The target is a diguanylate cyclase from Fibrobacter sp. UWEL, or possibly one domain of it. Enzymes of this family make the bacterial messenger cyclic di-GMP.

Target sequence: MVRKRLNMTGIMLDLNGFKAINDTQGHSVGDQALISAAEIFRRGVEDLGIVIRYAGDEFIIMINSQDDIDISTCMSNIRDGFQEFNKNSGASYKLSVSMGFCKLNLDAISVDEFLNEIDSRMYEDKKAYYAKNTQVDRRRS

The site includes the target's N-terminal residues, a strand running from Gly49 to Ala55, and helical residues such as Arg42, Val45, Val111, Asp112 and Leu115.

The starting minibinder, 64 residues long: MLNLFKKKGSKSKAKIVGPEPEKVELYEENTWAAYLKNSKGKRYVIYFKYDKDDKLKEILQEDL

Here is the predicted structure of the unmutated complex.
Amino acid sequence: MVRKRLNMTGIMLDLNGFKAINDTQGHSVGDQALISAAEIFRRGVEDLGIVIRYAGDEFIIMINSQDDIDISTCMSNIRDGFQEFNKNSGASYKLSVSMGFCKLNLDAISVDEFLNEIDSRMYEDKKAYYAKNTQVDRRRS
Amino acid sequence: MLNLFKKKGSKSKAKIVGPEPEKVELYEENTWAAYLKNSKGKRYVIYFKYDKDDKLKEILQEDL
């Protein structure tokens, strides 16, 4: 009998500017960028959980913990890994990621609500990236 | 074992990037089970449930 354990945290991750890497440097370079990012995610999660490639340049990390220190360590490892890559790799591109997380607690939210929440939090992080780097056609206030 | 982007049957299903599970199997219709072990030797399983459009709908975990 399977016992359900709801002691997890999900992180939605999306690579900023991935389409531009493909468009300007080719699919082979884009694939290299995905592999590099995936390795950074794997190292960032360590033994706390698992990295899942959700679609294209979107990833989910499931952490077998709801401890704030475990969550912050994973996210800091990822940010540090991207900084190290950008500083030292010599790659023709820079890696940048948008992240959003949510603790899974079915007493408070459904699984569908949980998945929508981590996507929404990642998208808010991504909106800040777009506002700084790609988009000025919105109405000025 | 380095197979970060291998697709099963060219579907758009979620794919585990790492760490590599000890086993992955079809647990029941549209539900896959990935069996994992942390560095302390504790085993656990993560279940991935997909809908009819191959979109990931549920993620569940069980300690073993």

Every structure and outcome here comes from computer prediction, with no experiment to confirm it. Each mutant is made from the best binder so far, the incumbent, and compared with it. The first incumbent is the starting design, which cannot be placed on the target with confidence.

## Leu4, Gly18 and Phe48

What happens when the binder has proline in place of Leu4, arginine in place of Gly18 and glutamate in place of Phe48? The combination is predicted to be harmful. Neither mutant nor incumbent docks convincingly, so contacts cannot explain the difference.

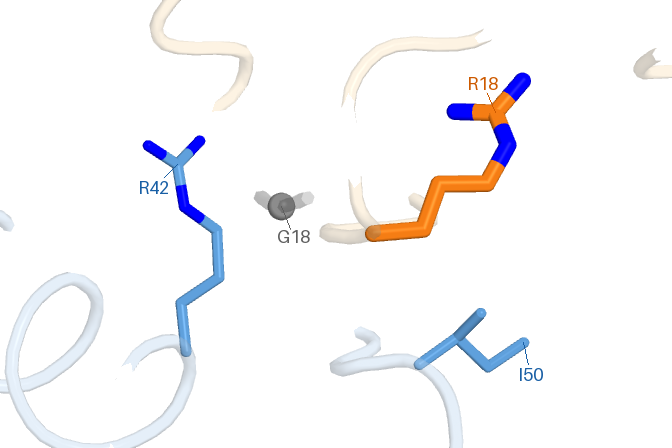
Arginine in place of binder Gly18, near target Arg42 and Ile50, with the old side chain gray, the new one orange and target residues blue. Here and below, any dashes link polar atoms that lie close in one sampled model; the description keeps to bonds found in a majority of the models.

## Ile16

How does asparagine fare in place of Ile16, in the binder's first strand? It is predicted to be deleterious. Placement stays uncertain, leaving no contacts to interpret, though asparagine generally suits a strand less well than isoleucine.

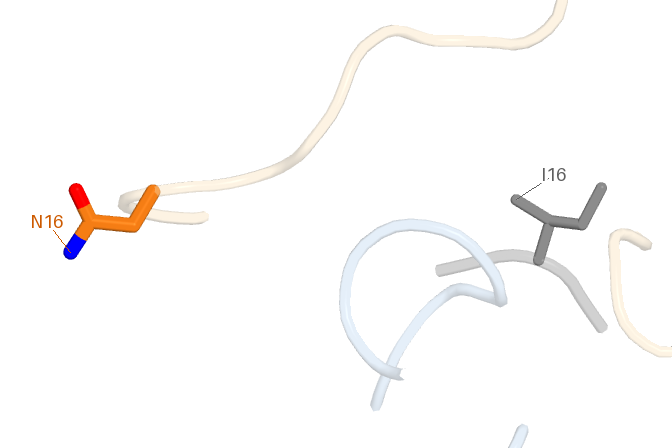
Asparagine in place of binder Ile16, with the old binder laid onto the new pose and no target residue close enough to draw.

## Ile59

What about histidine in place of Ile59, in the fifth strand? This edit is predicted to be harmful. A hydrophobic side chain becomes a polar ring, but without a reliable pose the cause remains open.

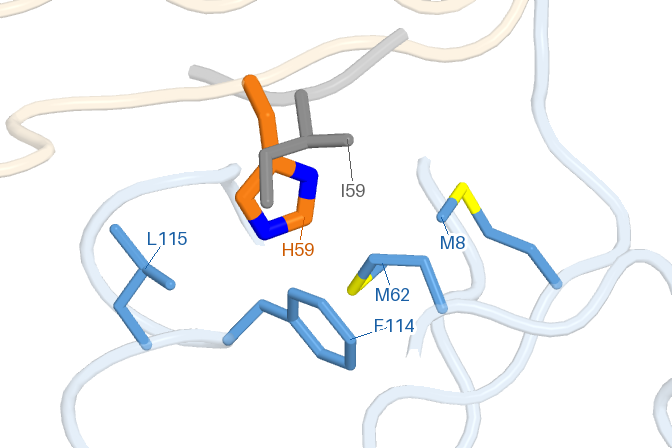
Histidine in place of binder Ile59, with target Met8, Met62, Phe114 and Leu115.

## Gly18

What does serine do in place of Gly18? It is predicted to be greatly beneficial, and the mutant becomes the incumbent. The binder now has a definite pose, in which Ser18 rests against target Arg42 and Val51 and forms a backbone-to-backbone hydrogen bond with Val51. Glycine is very flexible, so serine may steady the first strand for pairing with the target's strand.

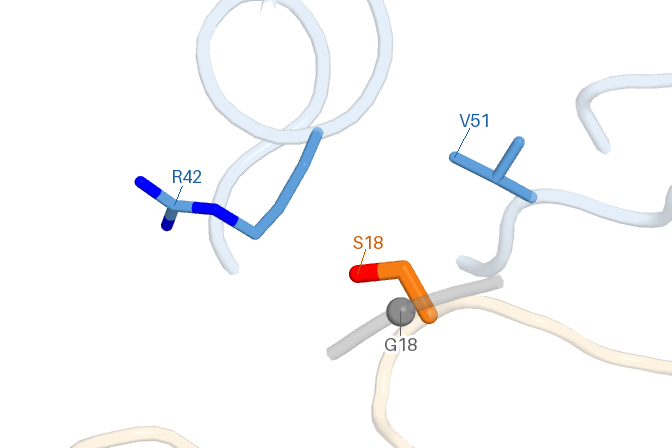
Serine in place of binder Gly18, with target Arg42 and Val51.

## Ala14, Ile16 and Gln61

How does the binder respond to valine in place of Ala14, serine in place of Ile16 and glutamate in place of Gln61? The set is predicted to be very harmful, and the pose dissolves. In the incumbent, Ala14 meets target Tyr54, Ile16 lies against target Ile50, and Gln61 bonds to the backbone of target Lys4 while touching Leu6. Losing the hydrophobic isoleucine pairing is a plausible cause, though no edit is isolated.

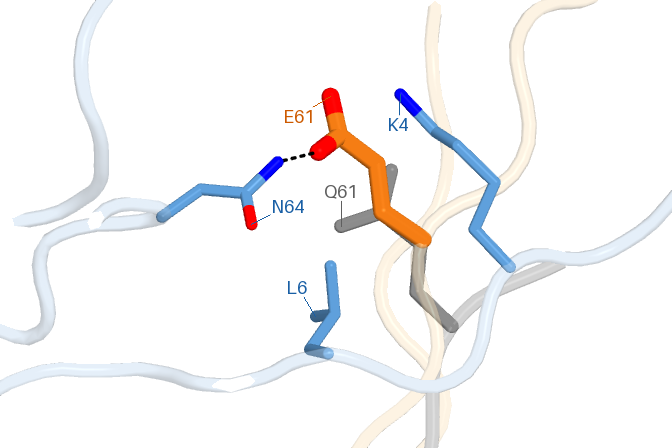
Glutamate in place of binder Gln61, with target Lys4, Leu6 and Asn64.

## Lys15, Ser18 and Lys49

What follows from glutamate in place of Lys15, tyrosine in place of Ser18 and arginine in place of Lys49? Together they are predicted to be helpful, and all three are carried forward. Tyr18 keeps serine's contacts, spreads onto target Val45 and Glu46, and hydrogen-bonds to the Glu46 backbone. Binder position 15 keeps its backbone bond to target Arg53, while position 49 has no lasting target contact either way. The ring's wider coverage is a likely contributor, but the credit is shared.

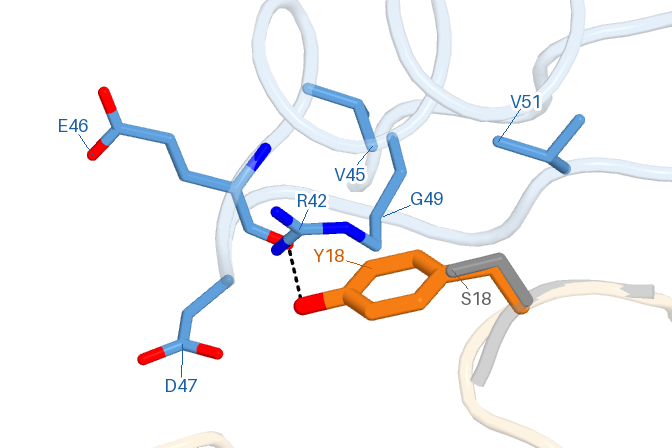
Tyrosine in place of binder Ser18, with target Arg42, Val45, Glu46 and Val51.

## Pro19

Does leucine suit the loop in place of Pro19? The prediction is strongly deleterious. Proline sits against target Ile50, whereas the mutant has no dependable placement. Since leucine is also hydrophobic, proline's compact shape or its restraint of the backbone probably matters.

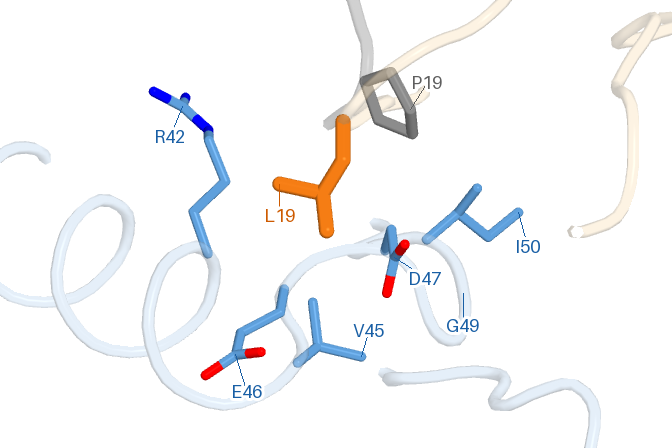
Leucine in place of binder Pro19, with target Arg42, Val45, Glu46, Asp47 and Ile50.

## Lys7, Tyr47 and Leu60

What comes of glutamate in place of Lys7, serine in place of Tyr47 and glutamate in place of Leu60? This mutant is predicted to be highly deleterious. Binder position 7 loses its hydrogen bond and packing with target Tyr54, and position 47 lets go of target Arg3. Glu60 forms a salt bridge with Arg3 but gives up leucine's contacts with target Lys4 and Arg5. Binder Phe5, Tyr18 and Tyr27 also lose contacts, so the new charge pair apparently cannot repay the lost packing.

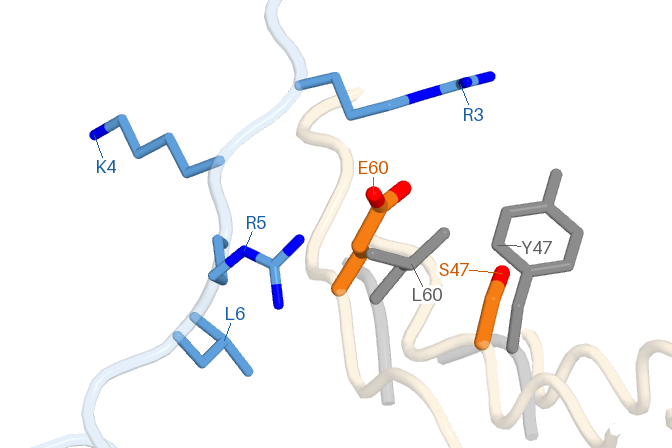
Glutamate in place of binder Leu60 and serine in place of Tyr47, with target Arg3, Lys4, Arg5 and Leu6.

## Tyr44, Lys55 and Gln61

Where do arginine in place of Tyr44, methionine in place of Lys55 and alanine in place of Gln61 leave the design? They are predicted to be very harmful. Uncharged methionine cannot keep lysine's salt bridge to target Asp112. Ala61 still touches target Leu6 but loses the backbone bond to Lys4. Binder position 44 trades a glancing contact with target Ile50 for packing against Asn64. The two lost polar links may outweigh that gain.

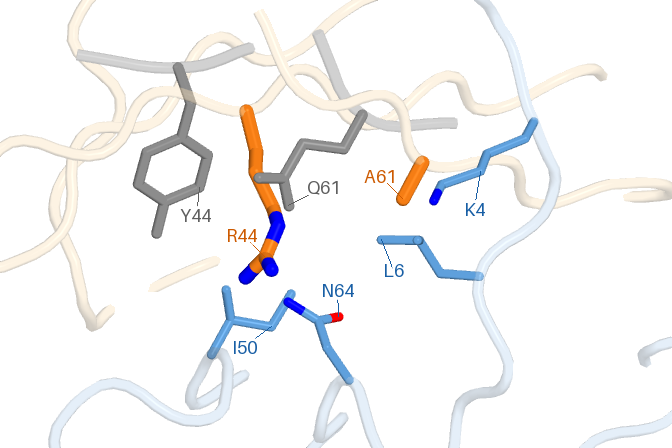
Alanine in place of binder Gln61 and arginine in place of Tyr44, with target Lys4, Leu6, Ile50 and Asn64.

## Val17, Tyr18 and Glu58

What is the effect of tyrosine in place of Val17, aspartate in place of Tyr18 and asparagine in place of Glu58? It is predicted to be severely deleterious, and the docking becomes uncertain. Binder Val17 and Tyr18 both bond to the backbone of target Val51, while Glu58 only grazes target Leu106. Added bulk at 17 and a short, charged side chain at 18 could each upset the strand pairing.

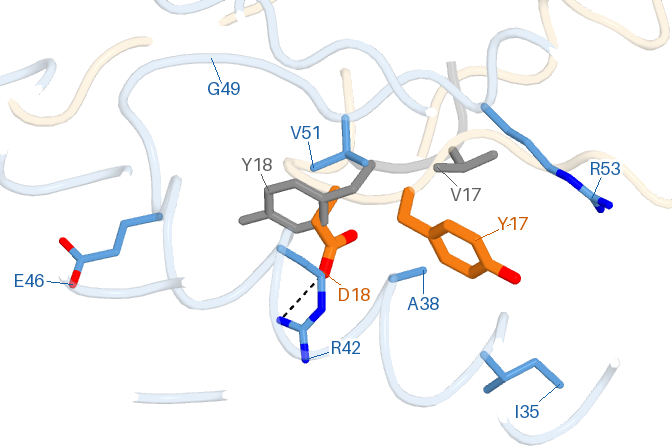
Aspartate in place of binder Tyr18 and tyrosine in place of Val17, with target Arg42, Glu46, Val51 and Arg53.

## Tyr18, Ile59 and Glu62

How do histidine in place of Tyr18, leucine in place of Ile59 and isoleucine in place of Glu62 perform? The trio is predicted to be very harmful. His18 reproduces tyrosine's contacts, which suggests the trouble lies elsewhere. Leu59 shifts to target Met62, abandoning Met8 and the packing and backbone bond with Leu6. Ile62 cannot form glutamate's salt bridge to target Arg3. Binder Lys57 gains a bridge to target Asp112, but binder Leu4 and Phe5 slip off target Ile52.

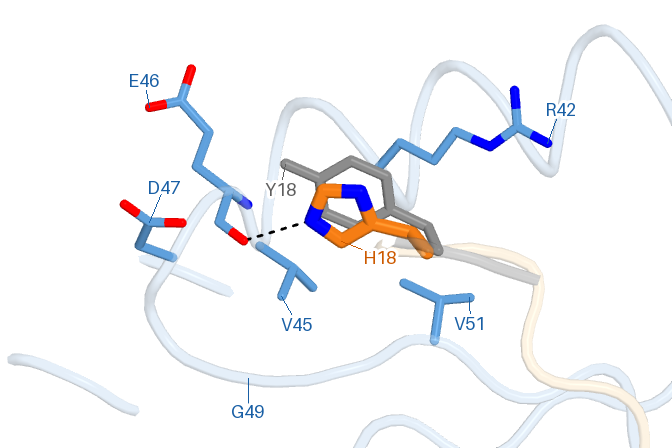
Histidine in place of binder Tyr18, with target Arg42, Val45, Glu46 and Val51.

## Leu4, Glu15 and Tyr18

What about isoleucine in place of Leu4, asparagine in place of Glu15 and tryptophan in place of Tyr18? A strongly deleterious effect is predicted, with no trustworthy pose remaining. In the incumbent, Leu4 touches target Ile52, Glu15 pairs with the backbone of target Arg53, and Tyr18 covers target Arg42 and Val45. Tryptophan may be too large, or asparagine may weaken the strand; the mutant cannot separate these possibilities.

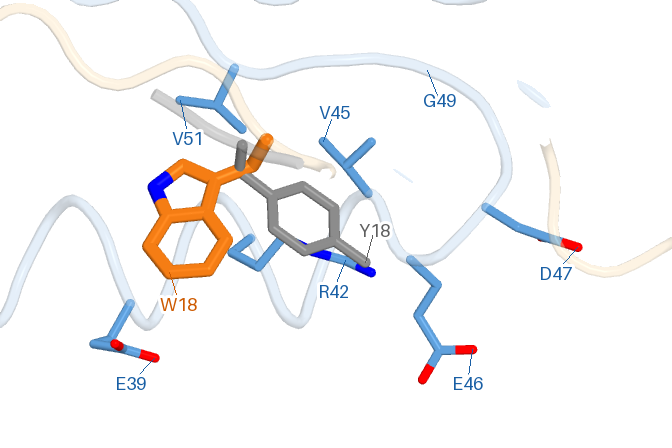
Tryptophan in place of binder Tyr18, with target Glu39, Arg42, Val45, Glu46 and Val51.

## Ser39, Lys40 and Glu58

What changes with glutamate in place of Ser39, glutamine in place of Lys40 and asparagine in place of Glu58? These edits are predicted to be highly harmful, and the binder loses its definite placement. Ser39 hydrogen-bonds to target Asp47 through both backbone and side chain, with binder Lys40 just brushing that aspartate. Adding a negative charge and removing a positive one probably makes this loop repel Asp47, although the edit at 58 could contribute.

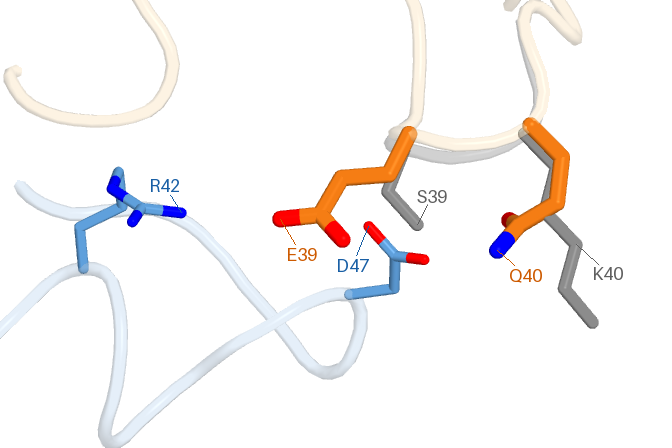
Glutamate in place of binder Ser39 and glutamine in place of Lys40, laid onto the earlier design's pose, with target Arg42 and Asp47.

## Ala14

How does leucine compare in place of Ala14? It is predicted to be deleterious. Both side chains lie against target Tyr54, so the contacts do not account for the decline. The extra bulk finds no new partner and may fit less comfortably.

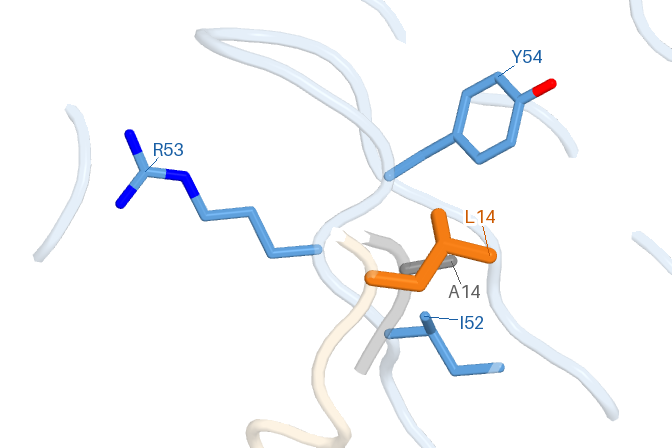
Leucine in place of binder Ala14, with target Ile52, Arg53 and Tyr54.

## Ile46

What does serine bring in place of Ile46, in the fourth strand? The edit is predicted to be very harmful. Isoleucine nestles against target Ile50, and without it the pose is no longer reliable. A small polar side chain likely leaves a gap in this hydrophobic cluster.

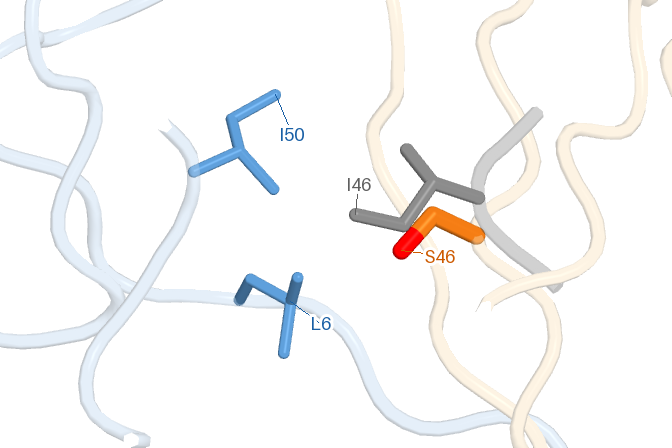
Serine in place of binder Ile46, with target Leu6 and Ile50.

## Leu4, Tyr47 and Gln61

How do histidine in place of Leu4, tryptophan in place of Tyr47 and glutamate in place of Gln61 turn out? They are predicted to be strongly deleterious. Trp47 and Glu61 preserve their predecessors' contacts, but His4 leaves target Ile52, and neighbouring binder Phe5 loses target Tyr54, Ile60 and Leu115. This points to a loosened hydrophobic anchor, without proving histidine responsible.

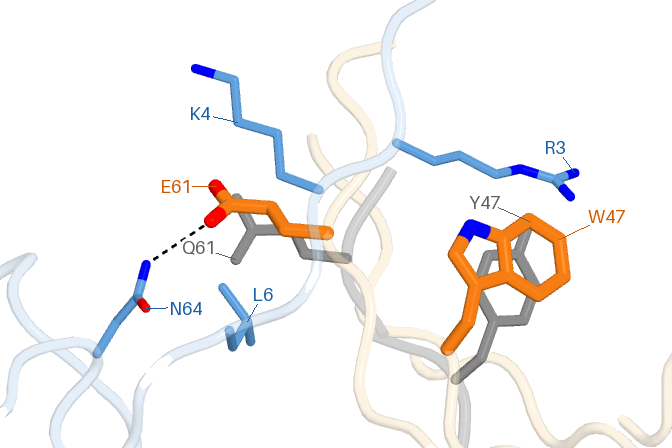
Glutamate in place of binder Gln61 and tryptophan in place of Tyr47, with target Arg3, Lys4, Leu6 and Asn64.

## Ser12, Ile46 and Leu60

What results from isoleucine in place of Ser12, leucine in place of Ile46 and phenylalanine in place of Leu60? The combination is predicted to be beneficial and becomes the incumbent. Ile12 adds target Tyr54 to serine's contact with Ala55, and Leu46 stays against target Ile50. Phe60 exchanges target Lys4 and Arg5 for Arg3, whose flat charged group can suit an aromatic ring. Binder Leu56 and Glu58 now reach target Leu106 and Arg5, respectively, while Lys7 loses its packing with Tyr54. Broader packing may explain the gain, which belongs to the set.

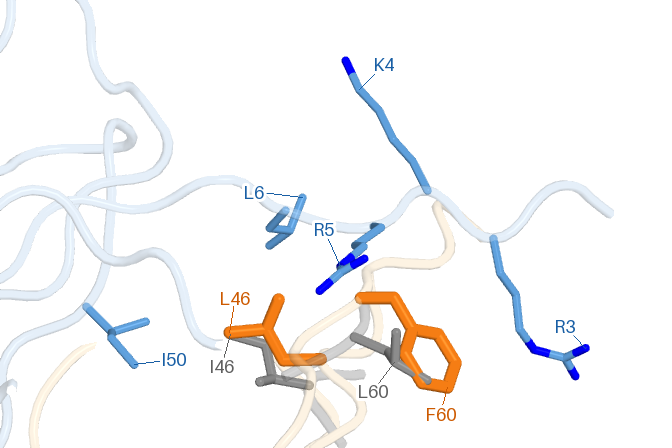
Phenylalanine in place of binder Leu60 and leucine in place of Ile46, with target Arg3, Lys4, Arg5, Leu6 and Ile50.

## Glu62

What happens with glutamine in place of Glu62? It is predicted to be neutral, and the incumbent stays. Glutamine still lies against target Met1 and Arg3 but loses the salt bridge to Arg3, which suggests that this charge pair contributes little.

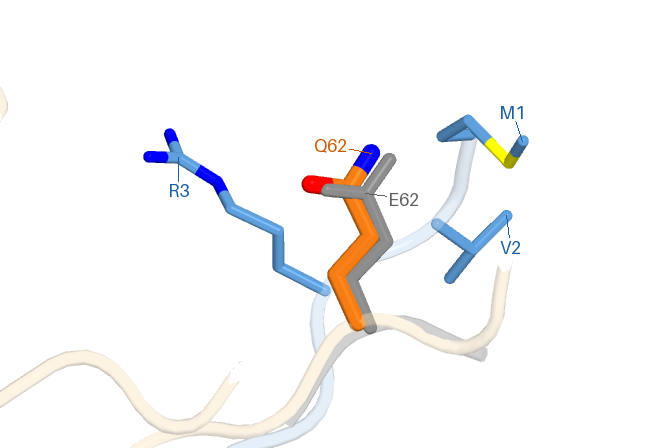
Glutamine in place of binder Glu62, with target Met1, Val2 and Arg3.

## What this target wants

The best design carries Ile12, Glu15, Tyr18, Leu46, Arg49 and Phe60. It is predicted to be far better than the start, with a confidently modelled interface.

Its sequence: MLNLFKKKGSKIKAEIVYPEPEKVELYEENTWAAYLKNSKGKRYVLYFRYDKDDKLKEIFQEDL

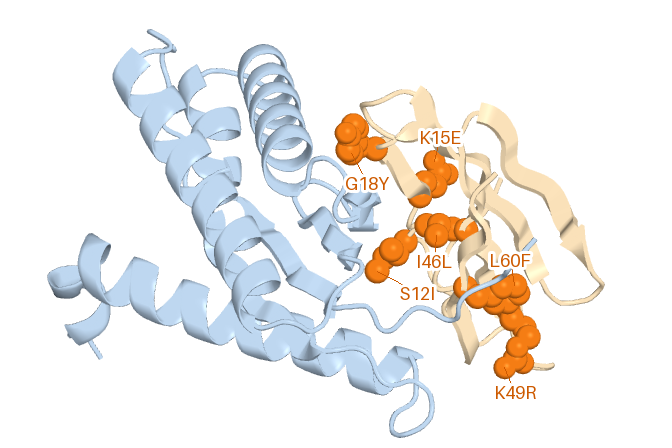
The whole final complex, with the target pale blue, the binder pale orange and side chains that differ from the start as orange spheres.

The predictions favor a binder that pairs backbone with backbone in two places: positions 15, 17 and 18 with target Arg53 and Val51, and positions 59 and 61 with target Leu6 and Lys4. At position 18, serine suffices to establish the pose, and the best design has tyrosine covering target Arg42 and Val45.

They also favor hydrophobic packing around that pairing. Binder Ile16, Pro19 and an aliphatic residue at 46 gather around target Ile50. Binder Leu4 and Phe5 cover target Ile52, with Phe5 reaching Val111 and Leu115, while Ile12 and a small Ala14 meet target Tyr54.

Among the target's charged residues, Arg3 is met by binder aromatics at 27, 47 and 60, Asp47 by Ser39, and Asp112 by Lys55, though none of these pairings is tested alone. The charge at binder position 62 appears dispensable.

The predictions argue against glycine at 18, leucine at 14 or 19, and polar residues at 16, 46 or 59. More tentatively, they discourage a negative charge facing target Asp47 and giving up established packing for a new salt bridge.